# Fitting a nanobody to a steroid delta-isomerase

A surface made mostly of loops poses a chemical problem: the binder must accommodate nonpolar side chains, charged groups and exposed backbone all at once. This site, on a steroid delta-isomerase from Alphaproteobacteria, mixed phenylalanines, methionines and prolines with lysines and small polar residues. All structures and effects on binding described here came from prediction, and none was measured in a laboratory.

Target sequence: MTSPDQMVRAVQSYVEAFDKGDPEMVVALFAADATVEDPVGTPPHVGHEAIRAFYTKSMQTGAKLHLDGPVRVAGDTAAFAFHVGFAKPGMQVDVIDLFRFGPDGKVVSMQAFFGPTNMKGF

Starting nanobody: EVQLVESGGGLVQAGESLRLSCAASGSLSLVYLLGWYRQPPGKQREGVAAIFVGDPLFYAESVKGRFAISKANAKNTVYLQMNSLRPEDTAVYYCKVIEEYGTYWGQGTQVTVSS

Modelled complex:
Amino acid sequence: MTSPDQMVRAVQSYVEAFDKGDPEMVVALFAADATVEDPVGTPPHVGHEAIRAFYTKSMQTGAKLHLDGPVRVAGDTAAFAFHVGFAKPGMQVDVIDLFRFGPDGKVVSMQAFFGPTNMKGF
Amino acid sequence: EVQLVESGGGLVQAGESLRLSCAASGSLSLVYLLGWYRQPPGKQREGVAAIFVGDPLFYAESVKGRFAISKANAKNTVYLQMNSLRPEDTAVYYCKVIEEYGTYWGQGTQVTVSS
Repeated sequence: MTSPDQMVRAVQSYVEAFDKGDPEMVVALFAADATVEDPVGTPPHVGHEAIRAFYTKSMQTGAKLHLDGPVRVAGDTAAFAFHVGFAKPGMQVDVIDLFRFGPDGKVVSMQAFFGPTNMKGF
Repeated sequence: EVQLVESGGGLVQAGESLRLSCAASGSLSLVYLLGWYRQPPGKQREGVAAIFVGDPLFYAESVKGRFAISKANAKNTVYLQMNSLRPEDTAVYYCKVIEEYGTYWGQGTQVTVSS
């Protein structure tokens, strides 16, 4: 069973992965058959190969994640608000992520909530 | 220097389709956004559809299910397929590119949808 502390540490590792530009740190958080829906309403990325490709491309922008408050944990889910800054100044995306954890402590599904009203400088 | 040229606008009847094209001259560096915006008569310019870096697509609620944005990287071109057109889609349509060194707008193409 995934503890609240394990869930918070997974979110912190996710944020740190962007600080380091290291997509393998992100992939390591996910179950082998995990899904990433980013943003919600788009086709999910399924499995490590697709997840790696998505985050590799995302990190090429110089994206950095900045938590906007504490990670919320309930049941097997962590929810956290953050904003994304980029290498090009003047652009920001405000996001809420949900991470759902499996019994082995890996993320089995991730959903990112943002849309056009959350994208500043675009 | 990058220049954007829109084409494909025109006058059509409600329910018909149009395909807009936007060709970029010059080399694009790291691209953050490829998008279509429109300015209806007497209103502010508004976002219609965009391809965000990492390839997620965004659509204004008023065009979801009717419009489709796509790109052809080999041709340096972005497209807007507009199906089931309505009179309220009447506007000047602009393409926009945000990339590492600049933000660029096309000069616009008129789309007029008669009832």

Numbering runs sequentially along each chain rather than by an antibody scheme. Each design was compared with the template, the best sequence up to that point.

At the start, the nanobody's three binding loops all met the target. In CDR1, Tyr32 lay against target Thr61, Phe86, Lys88 and Met91. In CDR2, Phe52 touched target Met119 and Phe122, while Phe58 covered target Pro39, Phe114 to Pro116, and Met119. In CDR3, Ile98 met target Lys88, Met91 and Phe122.

## Phe52 to Tyr and Val53 to Phe

This CDR2 pair scored above the starting nanobody and became the template. Tyr52 kept the old contacts with target Met119 and Phe122. Val53 had reached only target Thr61, whereas Phe53 added Phe86, Met119 and Phe122. Filling that nonpolar patch plausibly outweighed the loss of a salt bridge from binder Asp55 to target Lys57, though neither mutation was tested alone.

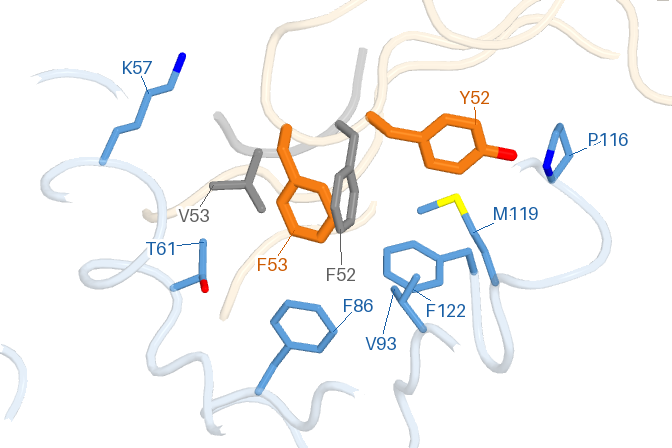
Phe52 to Tyr and Val53 to Phe near target Thr61, Phe86, Met119 and Phe122, with old side chains gray, new ones orange and target residues blue. Throughout, dashed lines are the polar contacts of just the one model drawn; only those that persist from model to model count as bonds in the text.

## Phe58 to Ser

Serine at this CDR2 position was computed to be unfavorable. The template's phenylalanine rested on target Pro116, which serine only grazed, probably because it offered too little nonpolar surface.

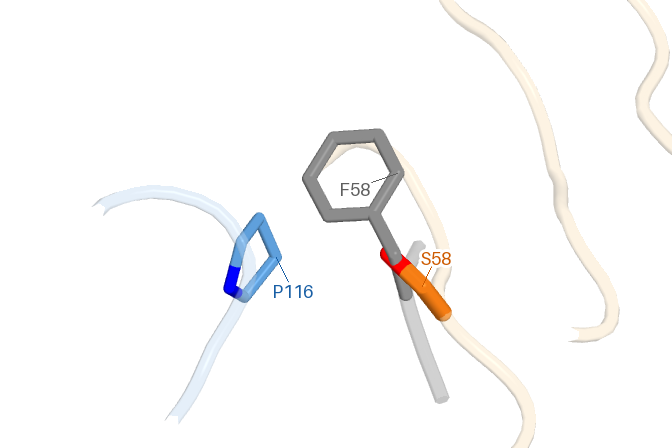
Phe58 to Ser beside target Pro116.

## Ile98 to Asp and Glu99 to Tyr

These CDR3 mutations scored far below the template. Ile98 had contacted target Lys88, Met91 and Phe122, while Glu99 only brushed Lys88. The new complex could not be modelled reliably, so its contacts were unknown. A carboxylate among nonpolar groups may have been costly, but the tyrosine could also have contributed.

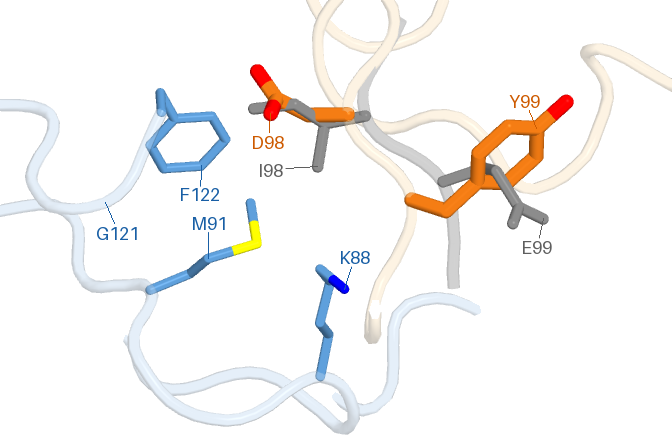
Ile98 to Asp and Glu99 to Tyr, overlaid on the template's pose near target Lys88, Met91 and Phe122.

## Phe53 to Asn

Asparagine here in CDR2 was expected to hurt binding. It formed a hydrogen bond to target Ser58 but gave up the ring's packing against Thr61, Phe86, Met119 and Phe122. The polar bond apparently could not repay that loss.

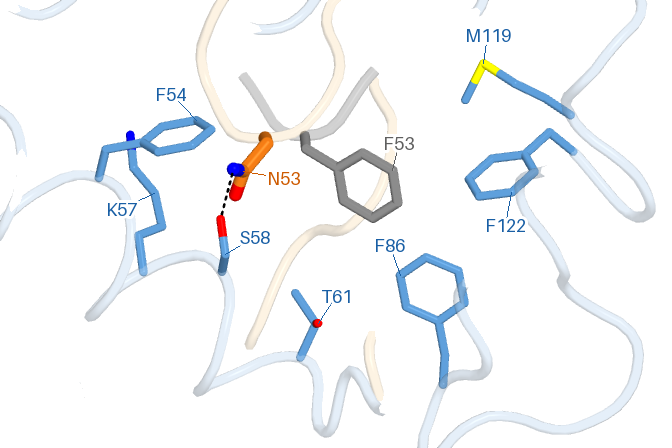
Phe53 to Asn near target Ser58, Thr61, Phe86, Met119 and Phe122.

## Ser29 to Gly and Asp55 to Asn

Together, these mutations were computed to be favorable and entered the template. Position 29, in CDR1, had no lasting target contact with either residue. In CDR2, Asp55 had skimmed target Asp38, and Asn55 skimmed Asp38 and Thr42. Removing a negative charge near another may have helped. Binder Glu99 also regained a backbone hydrogen bond to target Lys88, so the cause remained uncertain.

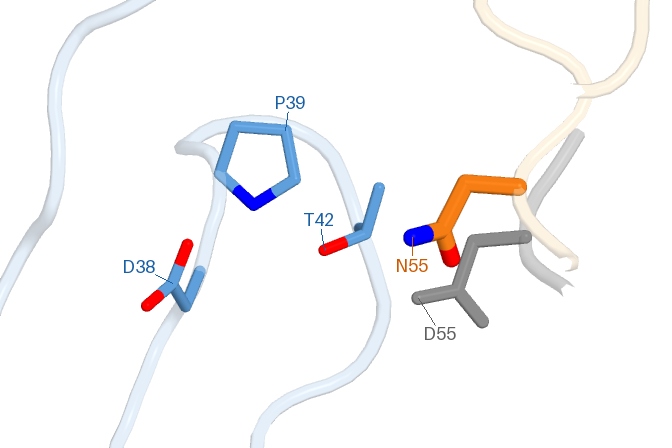
Asp55 to Asn near target Asp38, Pro39 and Thr42.

## Phe58 to Ile

This CDR2 design scored below the template. Isoleucine, like serine, made only glancing contact with target Pro116. Binder Asn55 and Leu57 gained contacts, but Phe53 lost target Phe122. Nonpolar character alone seemed insufficient at position 58, where a flat ring probably fitted the proline better.

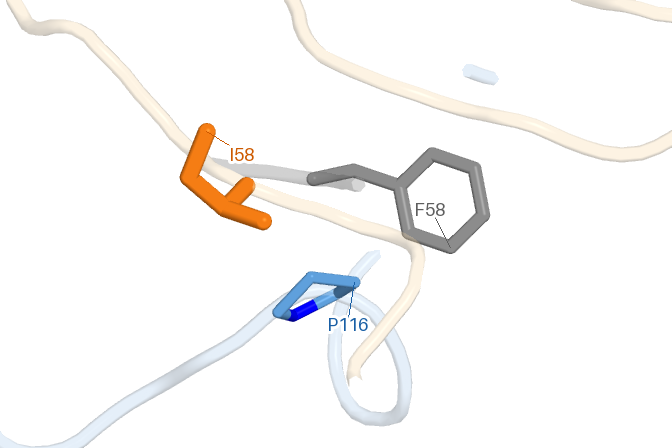
Phe58 to Ile beside target Pro116.

## Tyr52 to Leu

The prediction for this CDR2 mutation was unfavorable. Leucine touched target Met119 and Phe122 just as tyrosine had, so the contacts did not explain the result. An aromatic face may simply have suited these neighbors better.

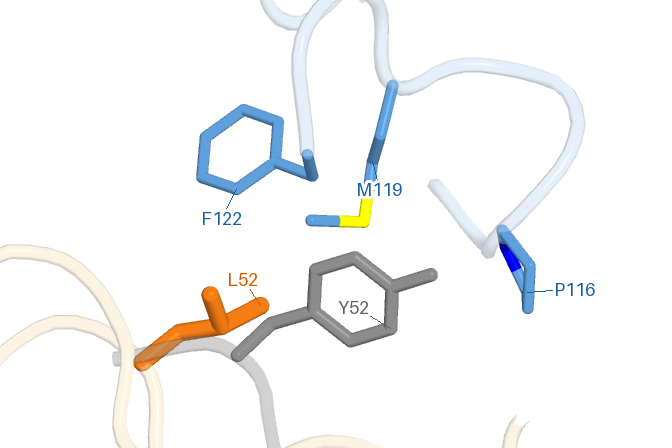
Tyr52 to Leu near target Pro116, Met119 and Phe122.

## Ile98 to Leu and Tyr101 to Asn

This CDR3 pair scored about level with the template, which was retained. Leu98 preserved the packing on target Lys88, Met91 and Phe122, and Asn101 lost only a faint contact with Lys88. Other contacts came and went, but position 98 appeared to tolerate a similar aliphatic side chain.

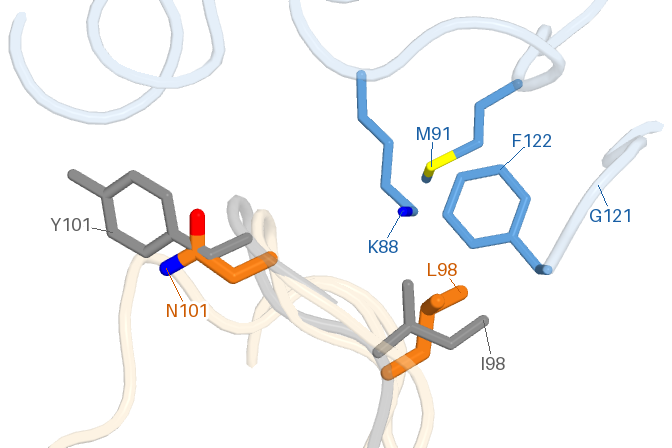
Ile98 to Leu and Tyr101 to Asn near target Lys88, Met91 and Phe122.

## Pro56 to Leu

Leucine at this CDR2 position scored far above the template and was carried forward. Proline had made no stable contact in the template, whereas leucine settled against target Pro39 and Phe114. Binder Phe58 also reached Phe114, and framework Tyr37 gained a hydrogen bond to the backbone of target Phe122. Added nonpolar burial, perhaps with a loop freed from proline's constraint, seemed to improve the wider fit.

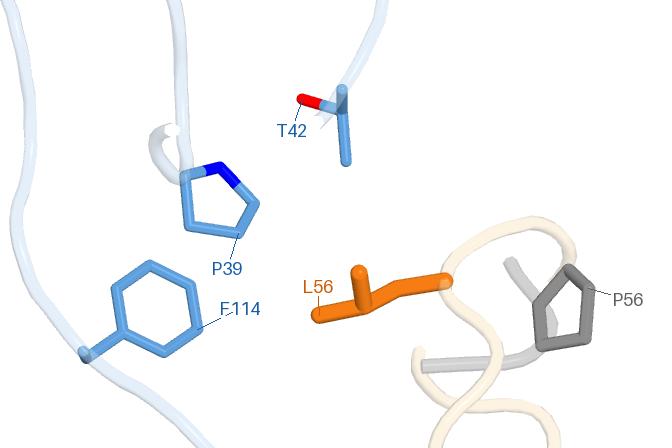
Pro56 to Leu near target Pro39, Thr42 and Phe114, with the old binder overlaid on the new pose.

## Asn55 to Glu and Thr103 to Trp

These mutations were computed to be roughly neutral and were not kept. In CDR2, Glu55 turned a slight contact with target Lys57 into a salt bridge. In CDR3, Thr103 had grazed target Lys88, and tryptophan merely grazed Gly121 and Phe122. The salt bridge brought no evident net gain, perhaps because water competed for both charges.

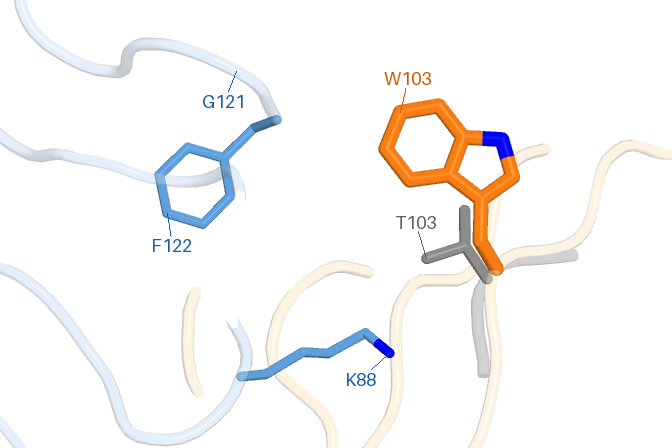
Thr103 to Trp near target Lys88, Gly121 and Phe122.

## Tyr32 to Arg and Ile98 to Ser

Combining these CDR1 and CDR3 mutations was expected to hurt. Arg32 kept tyrosine's hydrogen bond to the backbone of target Thr61, still touched Met91 and reached Phe122, but stopped packing on Thr61, Phe86 and Lys88. Ser98 retained only Phe122 of isoleucine's partners. Both thinned the nonpolar contact, so either could have been responsible.

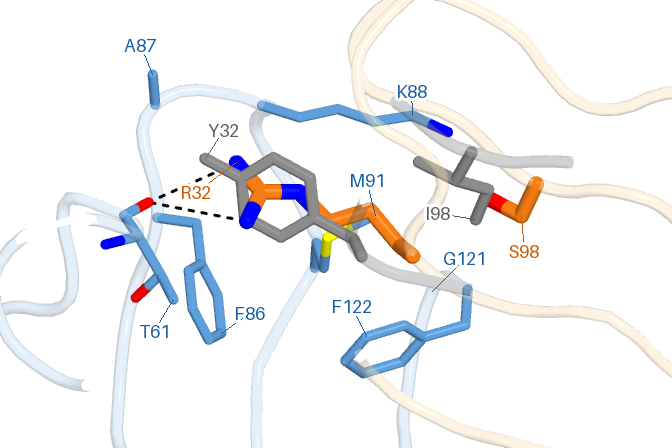
Tyr32 to Arg and Ile98 to Ser near target Thr61, Phe86, Lys88, Met91 and Phe122.

## Leu56 to Ile and Glu100 to Asp

The design with these two mutations scored far below the template. In CDR2, Ile56 held target Pro39 but lost Phe114, and the hydrogen bond from binder Tyr37 disappeared. In CDR3, either acid at position 100 only brushed target Lys88. Isoleucine's branching near the backbone was the likelier cause, although it was not isolated.

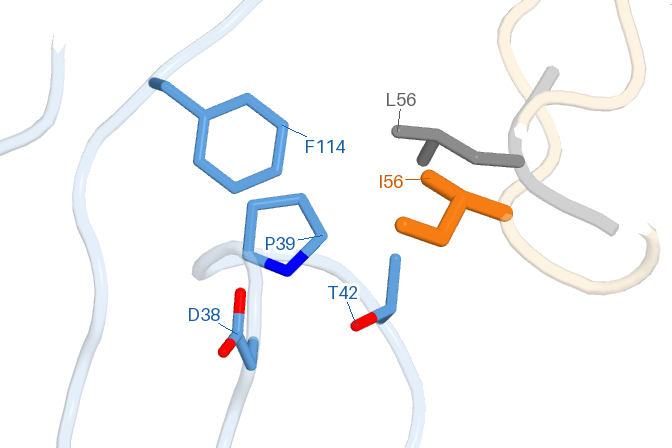
Leu56 to Ile near target Pro39 and Phe114.

## Leu33 to Ile and Phe58 to Arg

This CDR1 and CDR2 pair was computed to be strongly unfavorable. Leu33 had rested on target Phe122, and Phe58 on Phe114, Gly115, Pro116 and Met119. No trustworthy pose emerged for the new design. Arginine's charge seemed ill suited to that patch, but Ile33 may also have mattered.

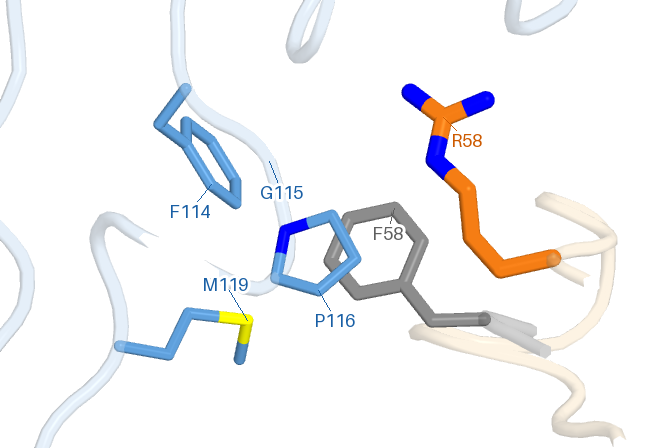
Phe58 to Arg with target Phe114, Gly115, Pro116 and Met119.

## Glu100 to Leu

This CDR3 mutation was expected neither to help nor to hurt appreciably, and the template stood. Leucine traded a faint contact with target Lys88 for packing on Ala87, suggesting that this peripheral position contributed little.

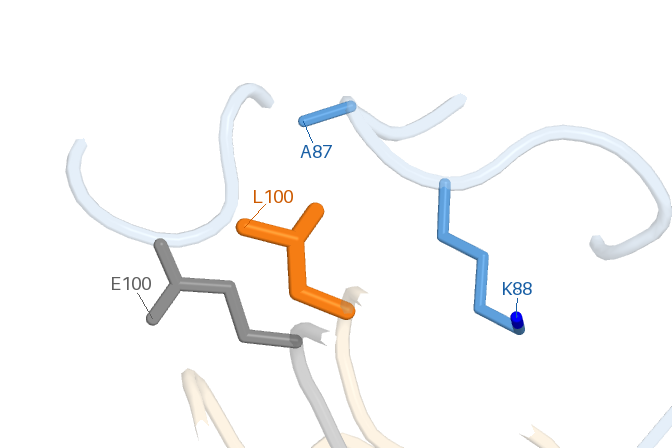
Glu100 to Leu near target Ala87 and Lys88.

## Tyr32 to Asp and Leu56 to Ile

The computed effect of these CDR1 and CDR2 mutations was very unfavorable. Asp32 kept only target Met91, losing the hydrogen bond to Thr61 and the packing on Thr61, Phe86 and Lys88. Ile56 again missed target Phe114. With contacts lost in both loops, the penalty could not be assigned to one mutation.

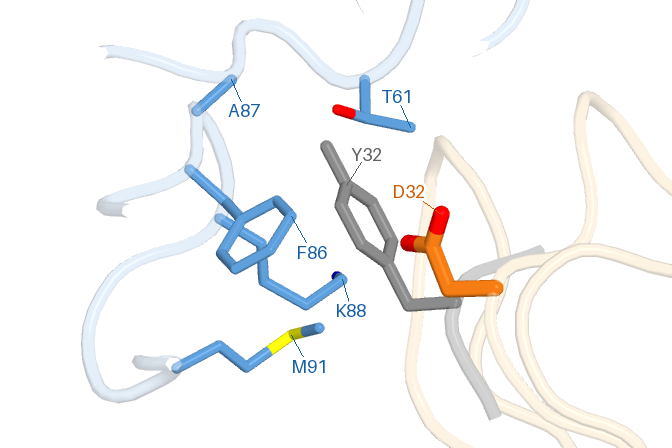
Tyr32 to Asp near target Thr61, Phe86, Lys88 and Met91.

## Tyr52 to Val and Phe53 to Tyr

This CDR2 design scored far below the template. Val52 still touched target Met119 and Phe122. Tyr53 kept Phe86 and Phe122 and gained Thr61, but lost Met119 and a backbone hydrogen bond to target Lys57. A smaller residue at 52 or a hydroxyl in the nonpolar patch at 53 might each have spoiled the fit.

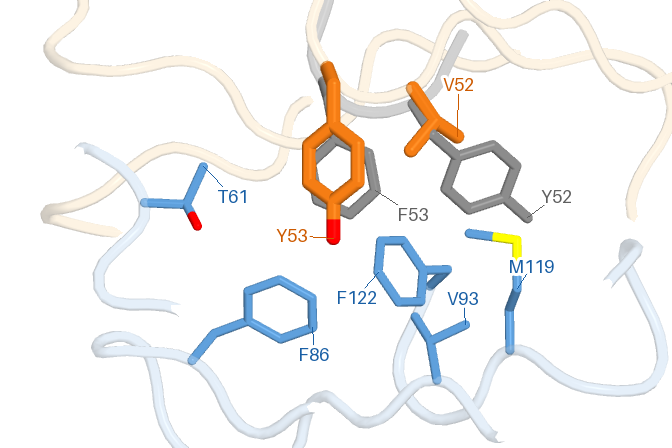
Tyr52 to Val and Phe53 to Tyr near target Thr61, Phe86, Met119 and Phe122.

## The resulting nanobody

The best design carried Ser29 to Gly, Phe52 to Tyr, Val53 to Phe, Asp55 to Asn and Pro56 to Leu. It scored far above the start, and its interface was predicted with confidence.

Final sequence: EVQLVESGGGLVQAGESLRLSCAASGSLGLVYLLGWYRQPPGKQREGVAAIYFGNLLFYAESVKGRFAISKANAKNTVYLQMNSLRPEDTAVYYCKVIEEYGTYWGQGTQVTVSS

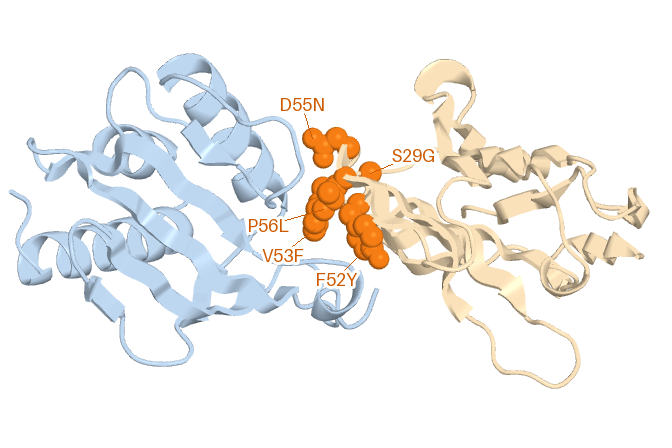
The final complex, with the target pale blue, the binder pale orange and side chains that differ from the start as orange spheres.

## What this target wanted

The predictions favored well-shaped nonpolar contact, especially from CDR2: aromatic rings at binder positions 52, 53 and 58 over target Phe86, Phe114, Pro116, Met119 and Phe122, and leucine at 56 against Pro39 and Phe114. On evidence from paired mutations, they also favored keeping Tyr32 and an isoleucine or leucine at 98 beside target Lys88 and Met91. Binder Leu30 and Leu33 added packing, while Tyr32, Tyr37 and Phe53 made hydrogen bonds involving backbone groups.

The predictions argued against small or polar replacements for the rings, even where a new hydrogen bond formed. Designs with a charge at 32, 58 or 98, or isoleucine at 56, also scored lower, though always alongside another mutation. Neither a salt bridge from 55 nor extra packing from 100 brought an evident computed benefit.